# Reading an antibody interface on a bacterial ferredoxin

The starting design is an antibody Fv that sits against helices and adjoining loops of its target, a bacterial 4Fe-4S ferredoxin iron-sulfur binding domain protein.

Target sequence: MKYWRIPLDTDQIQVSKGIVYILEERCKGCGFCIEFCPRDVLEMARHYNVKGYHPPRVKKPEDCVNCHYCETICPDFAIYSVEAPAEPKPSEL

Starting design: VH: QVQLVQSGAEVKKPGASVKVSCKAFGYTSTKRVVHWVRQAPGQGLEWVGWIMARLGGTNYAQKFQGRVTMTRDTSISTAYMELSRLRSDDTAVYYCARPSPGPGLTLIWGQGTMVTVSS VL: DIQMTQSPSSVSASVGDRVTIACRASESINNFLNWYQQRPGKAPQLLIYAASSLGSGVPSRFSGSGSGTDFTLTINSLQPEDFATYYCQQAKLISLTFGGGTKLEIK

Backbone model:
């Protein structure tokens, strides 16, 4: 099991955290998820998937707030987000 | 700072069309979705639809299907909303709004464009 | 679609009073709820985001609470400049949905 880190400065901004998953083989490269991400988490990858399209990739994972906009707009069902598991703050160890 | 500047007020007759513009100024404004929201005098805020500023895809509230057309010109960072077959109950202030670059899921609003439809 | 129900539709109160405005979503929106203040003739301005976080420059007499479906905006110690209409707005879905508004009138 893999835990995600929360940057120390996130204590100033109380927002939920998310993790984006991309099923590249389903993606047809429309770019909708990139334009709709309100937190600018995604960009177009430079590589091609097996279908010959540029899929999205995560460029700013720390900014994802698990709003599900990317999965809602995706016509190919190729992207989704889940709630990030909480990591203990350093003072809780 | 990102700023949205809308075209000026318009007076139209029933049956005419109106086209409102929303120009974005600022660092990252040309690539994001643009929402249109209207507010009739003394009434609440009503979502009209969105357009993808770069890609051009649109989605309209069902109430406006067939009467609204949203377009954009990426070369001048401008989104447009055109409403046709105007009726007196289309009299409203029309706002454009875009995602804010700050934290949360908030919006930056244009100043609004008053559209008056009268005989 | 998510329906946003806001109550009361209007309230009249005196300077120094505490006012509470409620907003209910037809389904859970987690904490994806914004509050806006709109003064006459102006565009809406952000007041609260993420249910409880103050927007930049917003006085501390404003506070938001709630999660899921039930949310509250509280104004402590009303000031004359708080005369306005207040809207909640869900930010869970891409399409925007607003509450019907609460007009705050100050005696």
């Amino acid at each position: 099991m893999k835990y995600w880190r929360i940057p120390l400065d996130t204590d100033q901004i109380q927002v939920s955290k998310g993790i984006v998953y991309i099923l590249e083989e389903r993606c047809k490269g429309c770019g909708f998820c990139i334009e709709f991400c309100p937190r600018d988490v995604l960009e177009m990858a430079r590589h091609y998937n097996v279908k010959g399209y540029h899929p999205p990739r995560v460029k700013k994972p720390e900014d994802c707030v698990n709003c599900h906009y990317c999965e809602t707009i995706c016509p190919d069902f190729a992207i989704y987000s889940v709630e990030a598991p909480a990591e203990p703050k350093p003072s809780e160890l | 700072q990102v700023q949205l500047v809308q075209s000026g007020a318009e007076v139209k007759k029933p049956g005419a069309s109106v086209k409102v513009s929303c120009k974005a100024f600022g660092y990252t404004s040309t690539k994001r979705v643009v929402h249109w929201v209207r507010q009739a005098p003394g009434q609440g805020l009503e979502w009209v639809g969105w357009i993808m500023a770069r890609l051009g895809g649109t989605n309209y509230a069902q109430k406006f299907q067939g009467r609204v057309t949203m377009t954009r010109d990426t070369s001048i960072s401008t989104a447009y909303m055109e409403l046709s077959r105007l009726r007196s109950d289309d009299t409203a202030v029309y706002y454009c709004a875009r995602p804010s670059p700050g934290p949360g899921l908030t919006l930056i609003w244009g100043q609004g464009t008053m559209v008056t439809v009268s005989s | 679609d998510i329906q946003m129900t806001q109550s009361p539709s209007s309230v009249s109160a005196s300077v120094g009073d505490r006012v509470t405005i409620a907003c209910r979503a037809s389904e859970s929106i987690n904490n994806f709820l914004n509050w806006y203040q709109q003064r006459p003739g102006k565009a809406p301005q952000l007041l609260i985001y993420a249910a409880s976080s103050l927007g930049s420059g917003v006085p501390s007499r404003f506070s938001g609470s709630g999660s899921g479906t039930d949310f509250t905006l509280t104004i402590n110690s009303l000031q004359p400049e708080d005369f306005a209409t207040y809207y909640c707005q869900q930010a869970k879905l891409i399409s925007l949905t607003f509450g019907g508004g609460t007009k705050l009138e100050i005696k």

Numbering is sequential along each chain and follows no antibody scheme. Heavy-chain CDR-H2 covers the target's helical residues F32, E35, F36 and I73, while CDR-H3 meets its loop residues P38, R39 and V65. Light-chain CDR-L1 lies against target V65, N66 and C67, and CDR-L3 against target F36, Y69 and T72.

All structures and outcomes are computed rather than measured, with each effect drawn from a comparison of predicted interfaces.

## Round 1

Heavy-chain G104 grazes target R39, and light-chain A91 makes a backbone hydrogen bond to target Y69. What do the substitutions G104S and A91V do?

The ranking hardly moves, so the starting design stays. V91 keeps the bond, which needs no particular side chain. S104 has no steady contact, and heavy-chain L105 loses its packing against target R39 and V65.

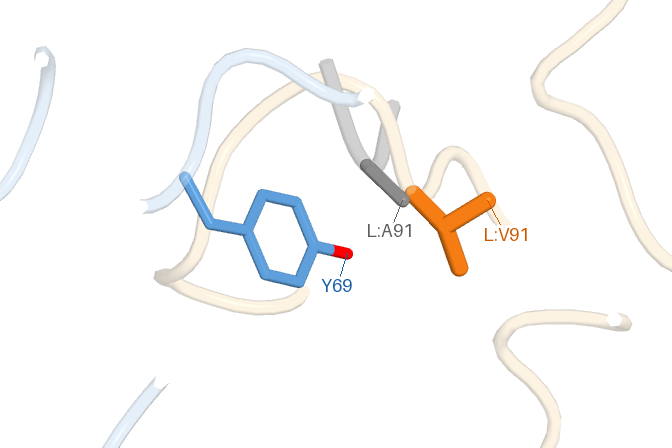
Light-chain A91V beside target Y69, with the old side chain gray, the new one orange and the target blue. Throughout, dashed lines are the polar contacts of just the one model drawn; a bond that most other predictions lack is treated as absent in the text.

## Round 2

Heavy-chain W50 and M52 both touch target F36 and I73, with M52 also reaching F32 and E35. The backbone of light-chain L93 bonds to target Y69. How do W50N, M52Y and L93M fare?

The variant scores below the starting design and is dropped. It has no reliable pose. Trading tryptophan for a small polar residue may uncover the hydrophobic patch, although the other substitutions could also contribute.

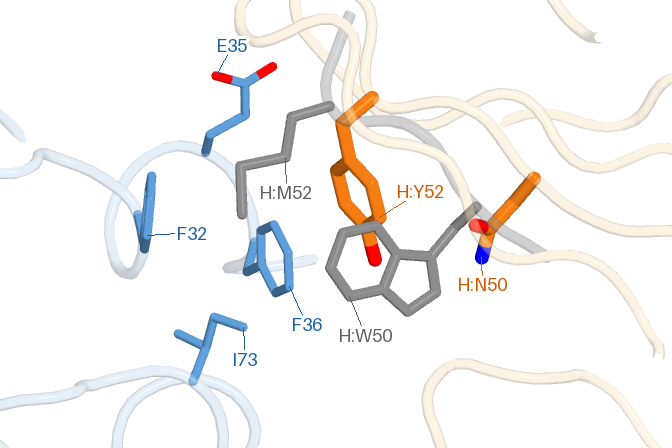
Heavy-chain M52Y and W50N with target F32, E35, F36 and I73.

## Round 3

Heavy-chain K31 brushes target E35, and light-chain L93 has its backbone bond to target Y69. What follows from K31R with L93Y?

The pair ranks higher and becomes the best design so far. Both positions keep their contacts, while heavy-chain L105 gains packing against target C67. Such small differences do not clearly explain the gain.

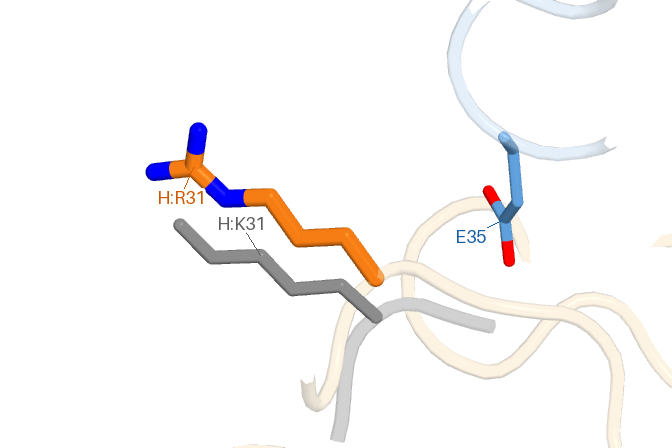
Heavy-chain K31R next to target E35.

## Round 4

Heavy-chain T30 has no lasting contact, whereas light-chain I94 rests on target F36 and Y69. What happens with T30Q and I94L?

The modelled interaction gets stronger, and both are kept. Q30 still finds no steady partner, but L94 spans target F36, Y69, T72 and I73. Leucine branches farther from the backbone than isoleucine, which may suit this largely hydrophobic patch.

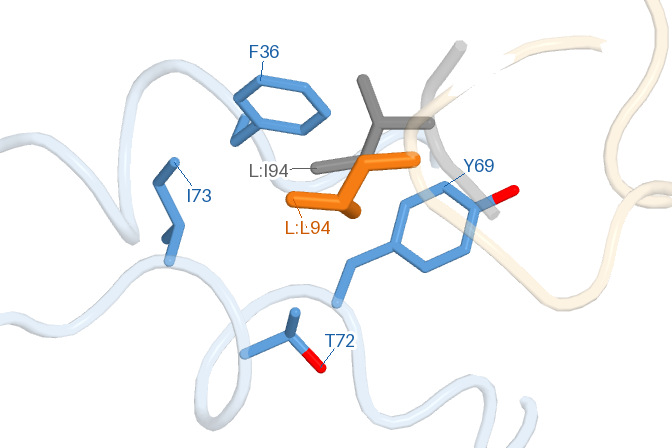
Light-chain I94L among target F36, Y69, T72 and I73.

## Round 5

Heavy-chain P103 skims target R39, and light-chain L94 covers the patch just described. Where do P103Y and L94I leave the design?

It ranks lower, so neither is kept. Y103 touches target V15 and makes a backbone bond to R39, and heavy-chain R32 and R54 gain interactions with target E35. However, I94 misses target Y69, heavy-chain P99 leaves target P38, and heavy-chain G104 loses its bond to R39. These losses apparently outweigh the additions.

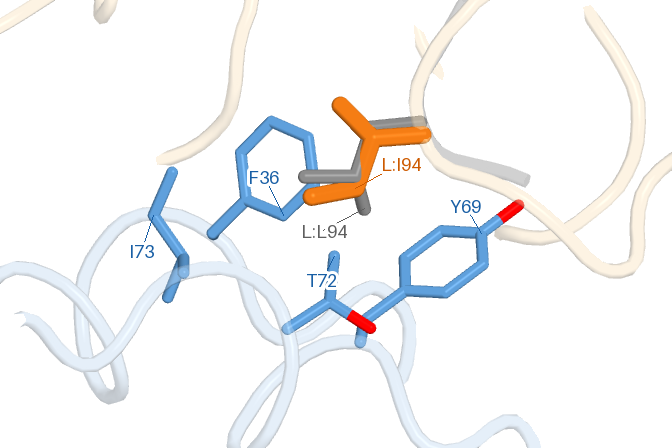
Light-chain L94I with target F36, Y69, T72 and I73.

## Round 6

Heavy-chain V33 touches target F36, heavy-chain A53 bonds through its backbone to target E35, and heavy-chain L105 lies against target P38, R39, V65 and C67. What is the effect of V33L, A53R and L105R?

The variant scores far below the best design so far and is discarded. Its placement is uncertain. Each substitution adds bulk at a contact site, so crowding is plausible, as is repulsion between R105 and target R39.

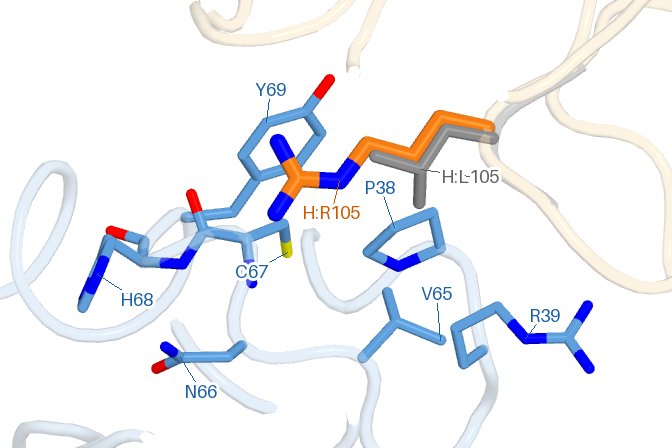
Heavy-chain L105R laid onto the earlier design's pose, near target P38, R39, V65 and C67.

## Round 7

Heavy-chain L55 contacts target G31, F32 and E35. Light-chain F32 rests on target C67, and light-chain A91 bonds to target Y69. How does the design respond to L55Y, F32L and A91L?

The set is predicted to weaken binding and is left behind. Y55 and L91 preserve the earlier contacts, but L32 scarcely reaches target C67. Losing the broad aromatic ring may be the cost, though it is not tested alone.

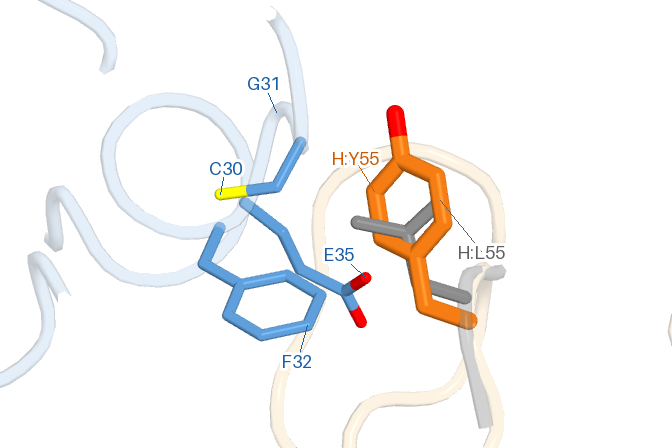
Heavy-chain L55Y beside target C30, G31, F32 and E35.

## Round 8

In light-chain CDR-L3, A91 bonds to target Y69, Y93 now only grazes it, and L94 covers target F36, Y69, T72 and I73. What comes of A91I, Y93M and L94D?

The modelled interaction gets much weaker, and none is retained. I91 and M93 behave like their predecessors, but D94 touches only target F36, and heavy-chain G104 loses its bond to target R39. A short, charged side chain on a hydrophobic patch is the likeliest problem.

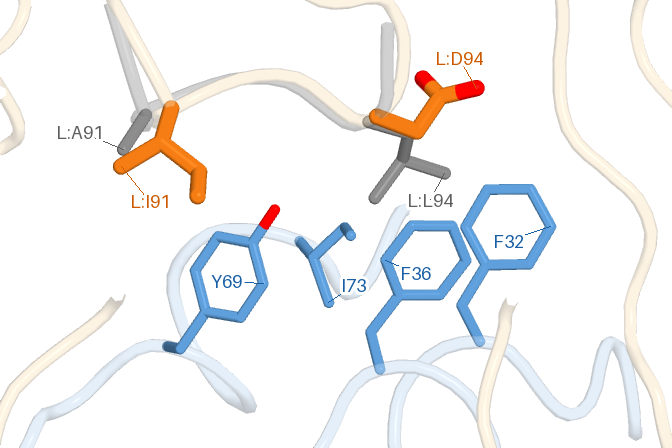
Light-chain L94D and A91I near target F32, F36, Y69 and I73, with the old binder laid onto the new pose.

## Round 9

Heavy-chain R32 hydrogen-bonds to the backbone of target P38, and heavy-chain V33 leans on target F36. How do R32D and V33T compare?

They rank far lower and are rejected. No dependable pose emerges. Aspartate cannot donate arginine's hydrogen bond and may be repelled by target E35 and D40, while threonine brings polarity to a nonpolar contact. Either could matter.

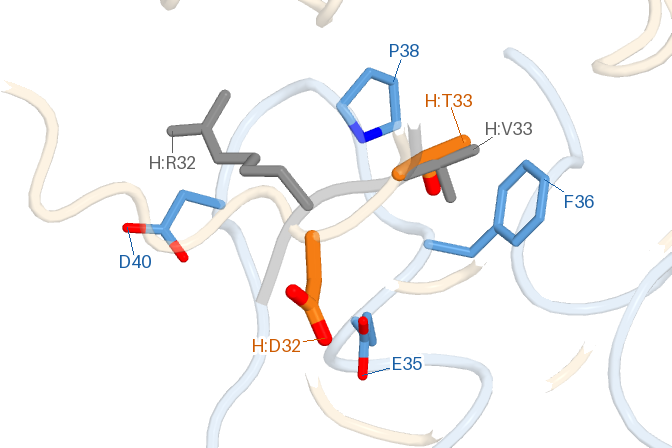
Heavy-chain R32D and V33T laid onto the earlier design's pose, with target E35, F36, P38 and D40.

## Round 10

Heavy-chain R31 now lies against target I34 and E35, and heavy-chain M52 against target F32, E35, F36 and I73. What do R31S and M52L bring?

Together they are predicted to strengthen binding, and both carry forward. S31 bonds to the backbone of target C37, and heavy-chain S29 and Q30 gain bonds to target D40. L52 gives up target I73, and heavy-chain R32 and A53 lose their respective bonds to target P38 and E35. The small serine may let CDR-H1 settle against the target loop, offsetting those losses.

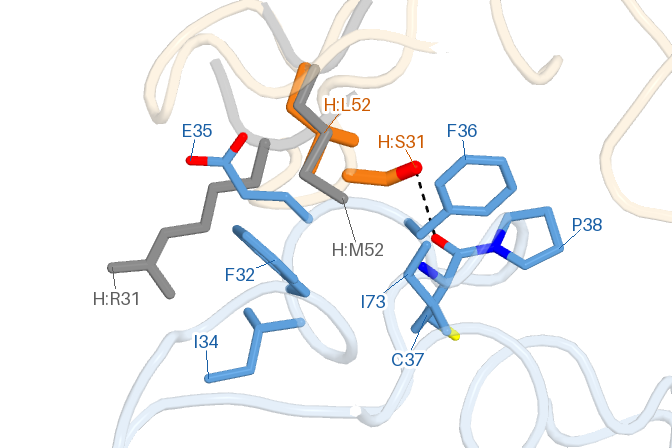
Heavy-chain M52L and R31S with target F32, I34, E35, F36, C37 and I73.

## Round 11

Heavy-chain A53 lightly touches target E35, and light-chain S53 in CDR-L2 skims target I13 and V15. What if heavy-chain A53Y is paired with light-chain S53I?

The result scores below the best design so far, which stands. Y53 makes a backbone bond to target E35, while I53 only brushes target Q14 and V15. Heavy-chain R54 loses its salt bridge to E35, and CDR-H1 loses some contact with target D40, suggesting that the bulky tyrosine disturbs its neighbours.

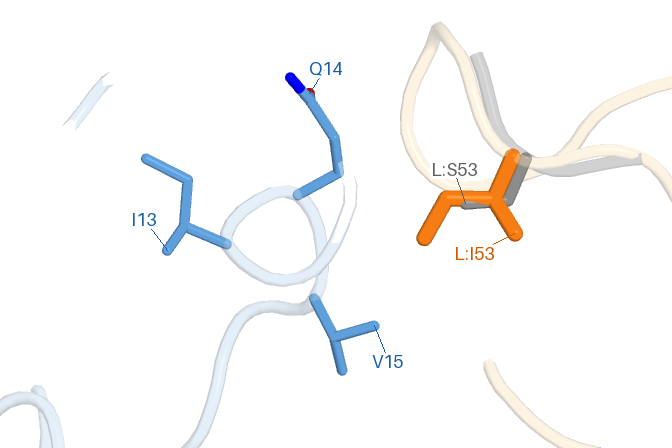
Light-chain S53I near target I13, Q14 and V15.

## Round 12

Heavy-chain S29 touches and hydrogen-bonds to target D40. Light-chain A91 bonds to target Y69, which light-chain Y93 barely reaches. How do S29R, A91T and Y93L turn out?

This variant scores above the best design so far and replaces it. R29 stays against target D40 and bonds to the backbone of P38, while heavy-chain S31 gains a backbone bond to D40. T91 and L93 both make backbone bonds to target Y69. Arginine's reach and charge may suit the site around D40, but its share cannot be separated.

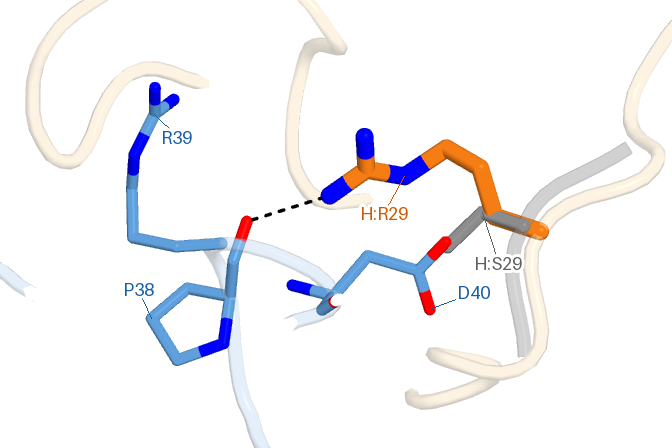
Heavy-chain S29R beside target P38, R39 and D40.

## Round 13

Heavy-chain L55 covers target G31, F32 and E35, with a backbone bond to E35, and light-chain L93 bonds to target Y69. What results from L55N and L93R?

The pair is predicted to weaken binding sharply and is set aside. The complex cannot be placed with confidence. Leucine and tyrosine both maintain the packing at position 55, so asparagine may offer too little nonpolar surface, although R93 could also be responsible.

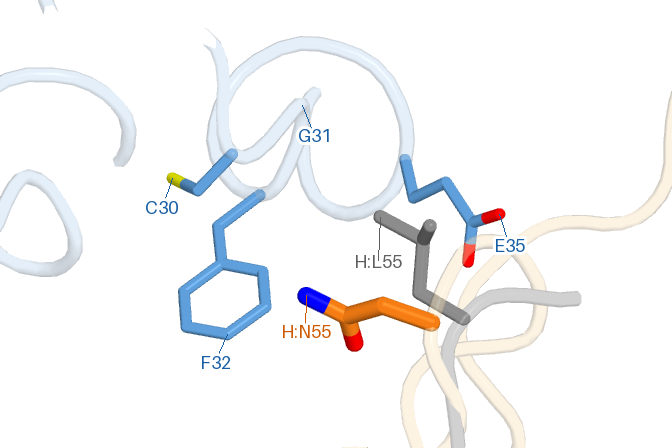
Heavy-chain L55N laid onto the earlier design's pose, beside target C30, G31, F32 and E35.

## Round 14

Heavy-chain S31 bonds to target C37 and D40, and light-chain framework residue Y49 rests on target V15. What do S31H and Y49K change?

The design ranks much lower, and neither is adopted. The pose shifts, H31 merely grazes target E35, and K49 has no stable contact. Heavy-chain A53 regains a bond to E35, but heavy-chain Q30, R32 and R54 lose polar links to target D40 or E35. Histidine may fit poorly where serine sits, and losing the V15 contact may add to the cost.

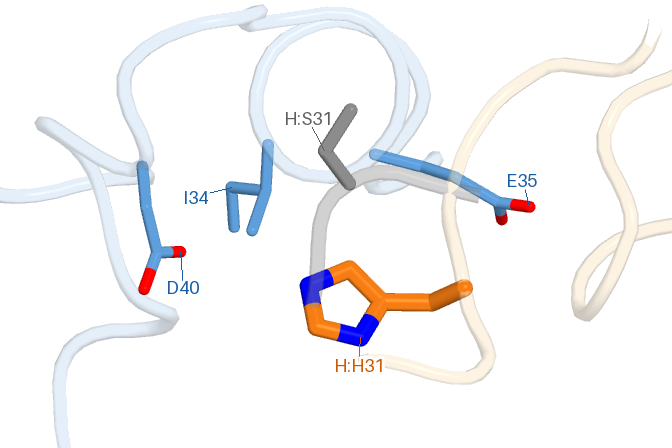
Heavy-chain S31H near target I34, E35 and D40, with the old binder laid onto the new pose.

## Round 15

Heavy-chain Q30 touches target E43 and bonds through its backbone to target D40, while light-chain Y49 meets target V15. Where do Q30E and Y49V rank?

Lower than the best design so far, so both are dropped. E30 keeps the bond but lies against target I34 instead of E43, and V49 only skims target I13. CDR-H3 loses some contact with target R39, and light-chain L93 loses its bond to target Y69. Repulsion between acidic residues and loss of the tyrosine ring are both plausible causes.

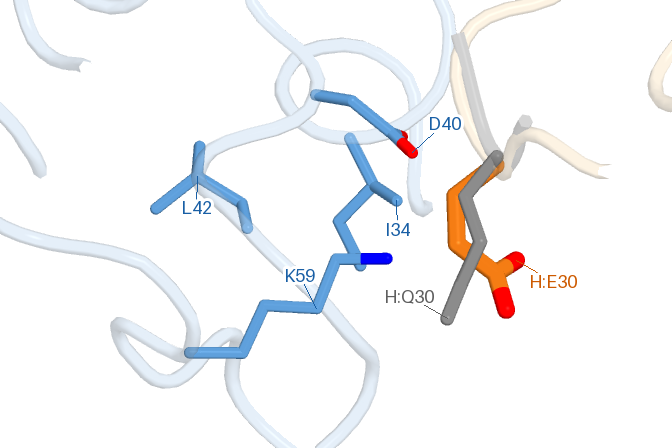
Heavy-chain Q30E with target I34, D40, L42 and K59, with the old binder laid onto the new pose.

## What this target wants

The overall best design comes from round 12. It ranks far higher than the start and has a confidently predicted interface. It carries heavy-chain S29R, T30Q, K31S and M52L, plus light-chain A91T and I94L.

Final design: VH: QVQLVQSGAEVKKPGASVKVSCKAFGYTRQSRVVHWVRQAPGQGLEWVGWILARLGGTNYAQKFQGRVTMTRDTSISTAYMELSRLRSDDTAVYYCARPSPGPGLTLIWGQGTMVTVSS VL: DIQMTQSPSSVSASVGDRVTIACRASESINNFLNWYQQRPGKAPQLLIYAASSLGSGVPSRFSGSGSGTDFTLTINSLQPEDFATYYCQQTKLLSLTFGGGTKLEIK

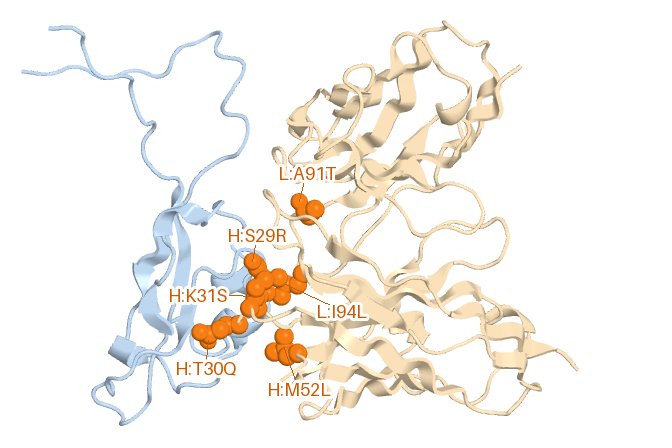
The final complex, with the target pale blue, the binder pale orange and side chains that differ from the start as orange spheres.

The predictions favor hydrophobic cover for target F32, F36, Y69 and I73, supplied by heavy-chain V33, W50, L52 and L55 and light-chain L94. On the target's loops, they favor heavy-chain L105 against P38 and V65, and the light-chain aromatics F32 and Y49 against target C67 and V15, respectively.

They also favor hydrogen bonds along target E35 to D40. Heavy-chain R29, neutral Q30, small S31 and R32 line this stretch, heavy-chain R54 pairs with target E35, and the backbones of heavy-chain G102 and G104 hold target R39. Light-chain positions 91 and 93 bond to target Y69 through their backbones and appear more tolerant.

Since the substitutions come in groups, advice on single positions is inference. The predictions disfavor charged or small polar residues at the hydrophobic contacts, acidic residues at heavy-chain 30 and 32, and added bulk at heavy-chain S31 and A53.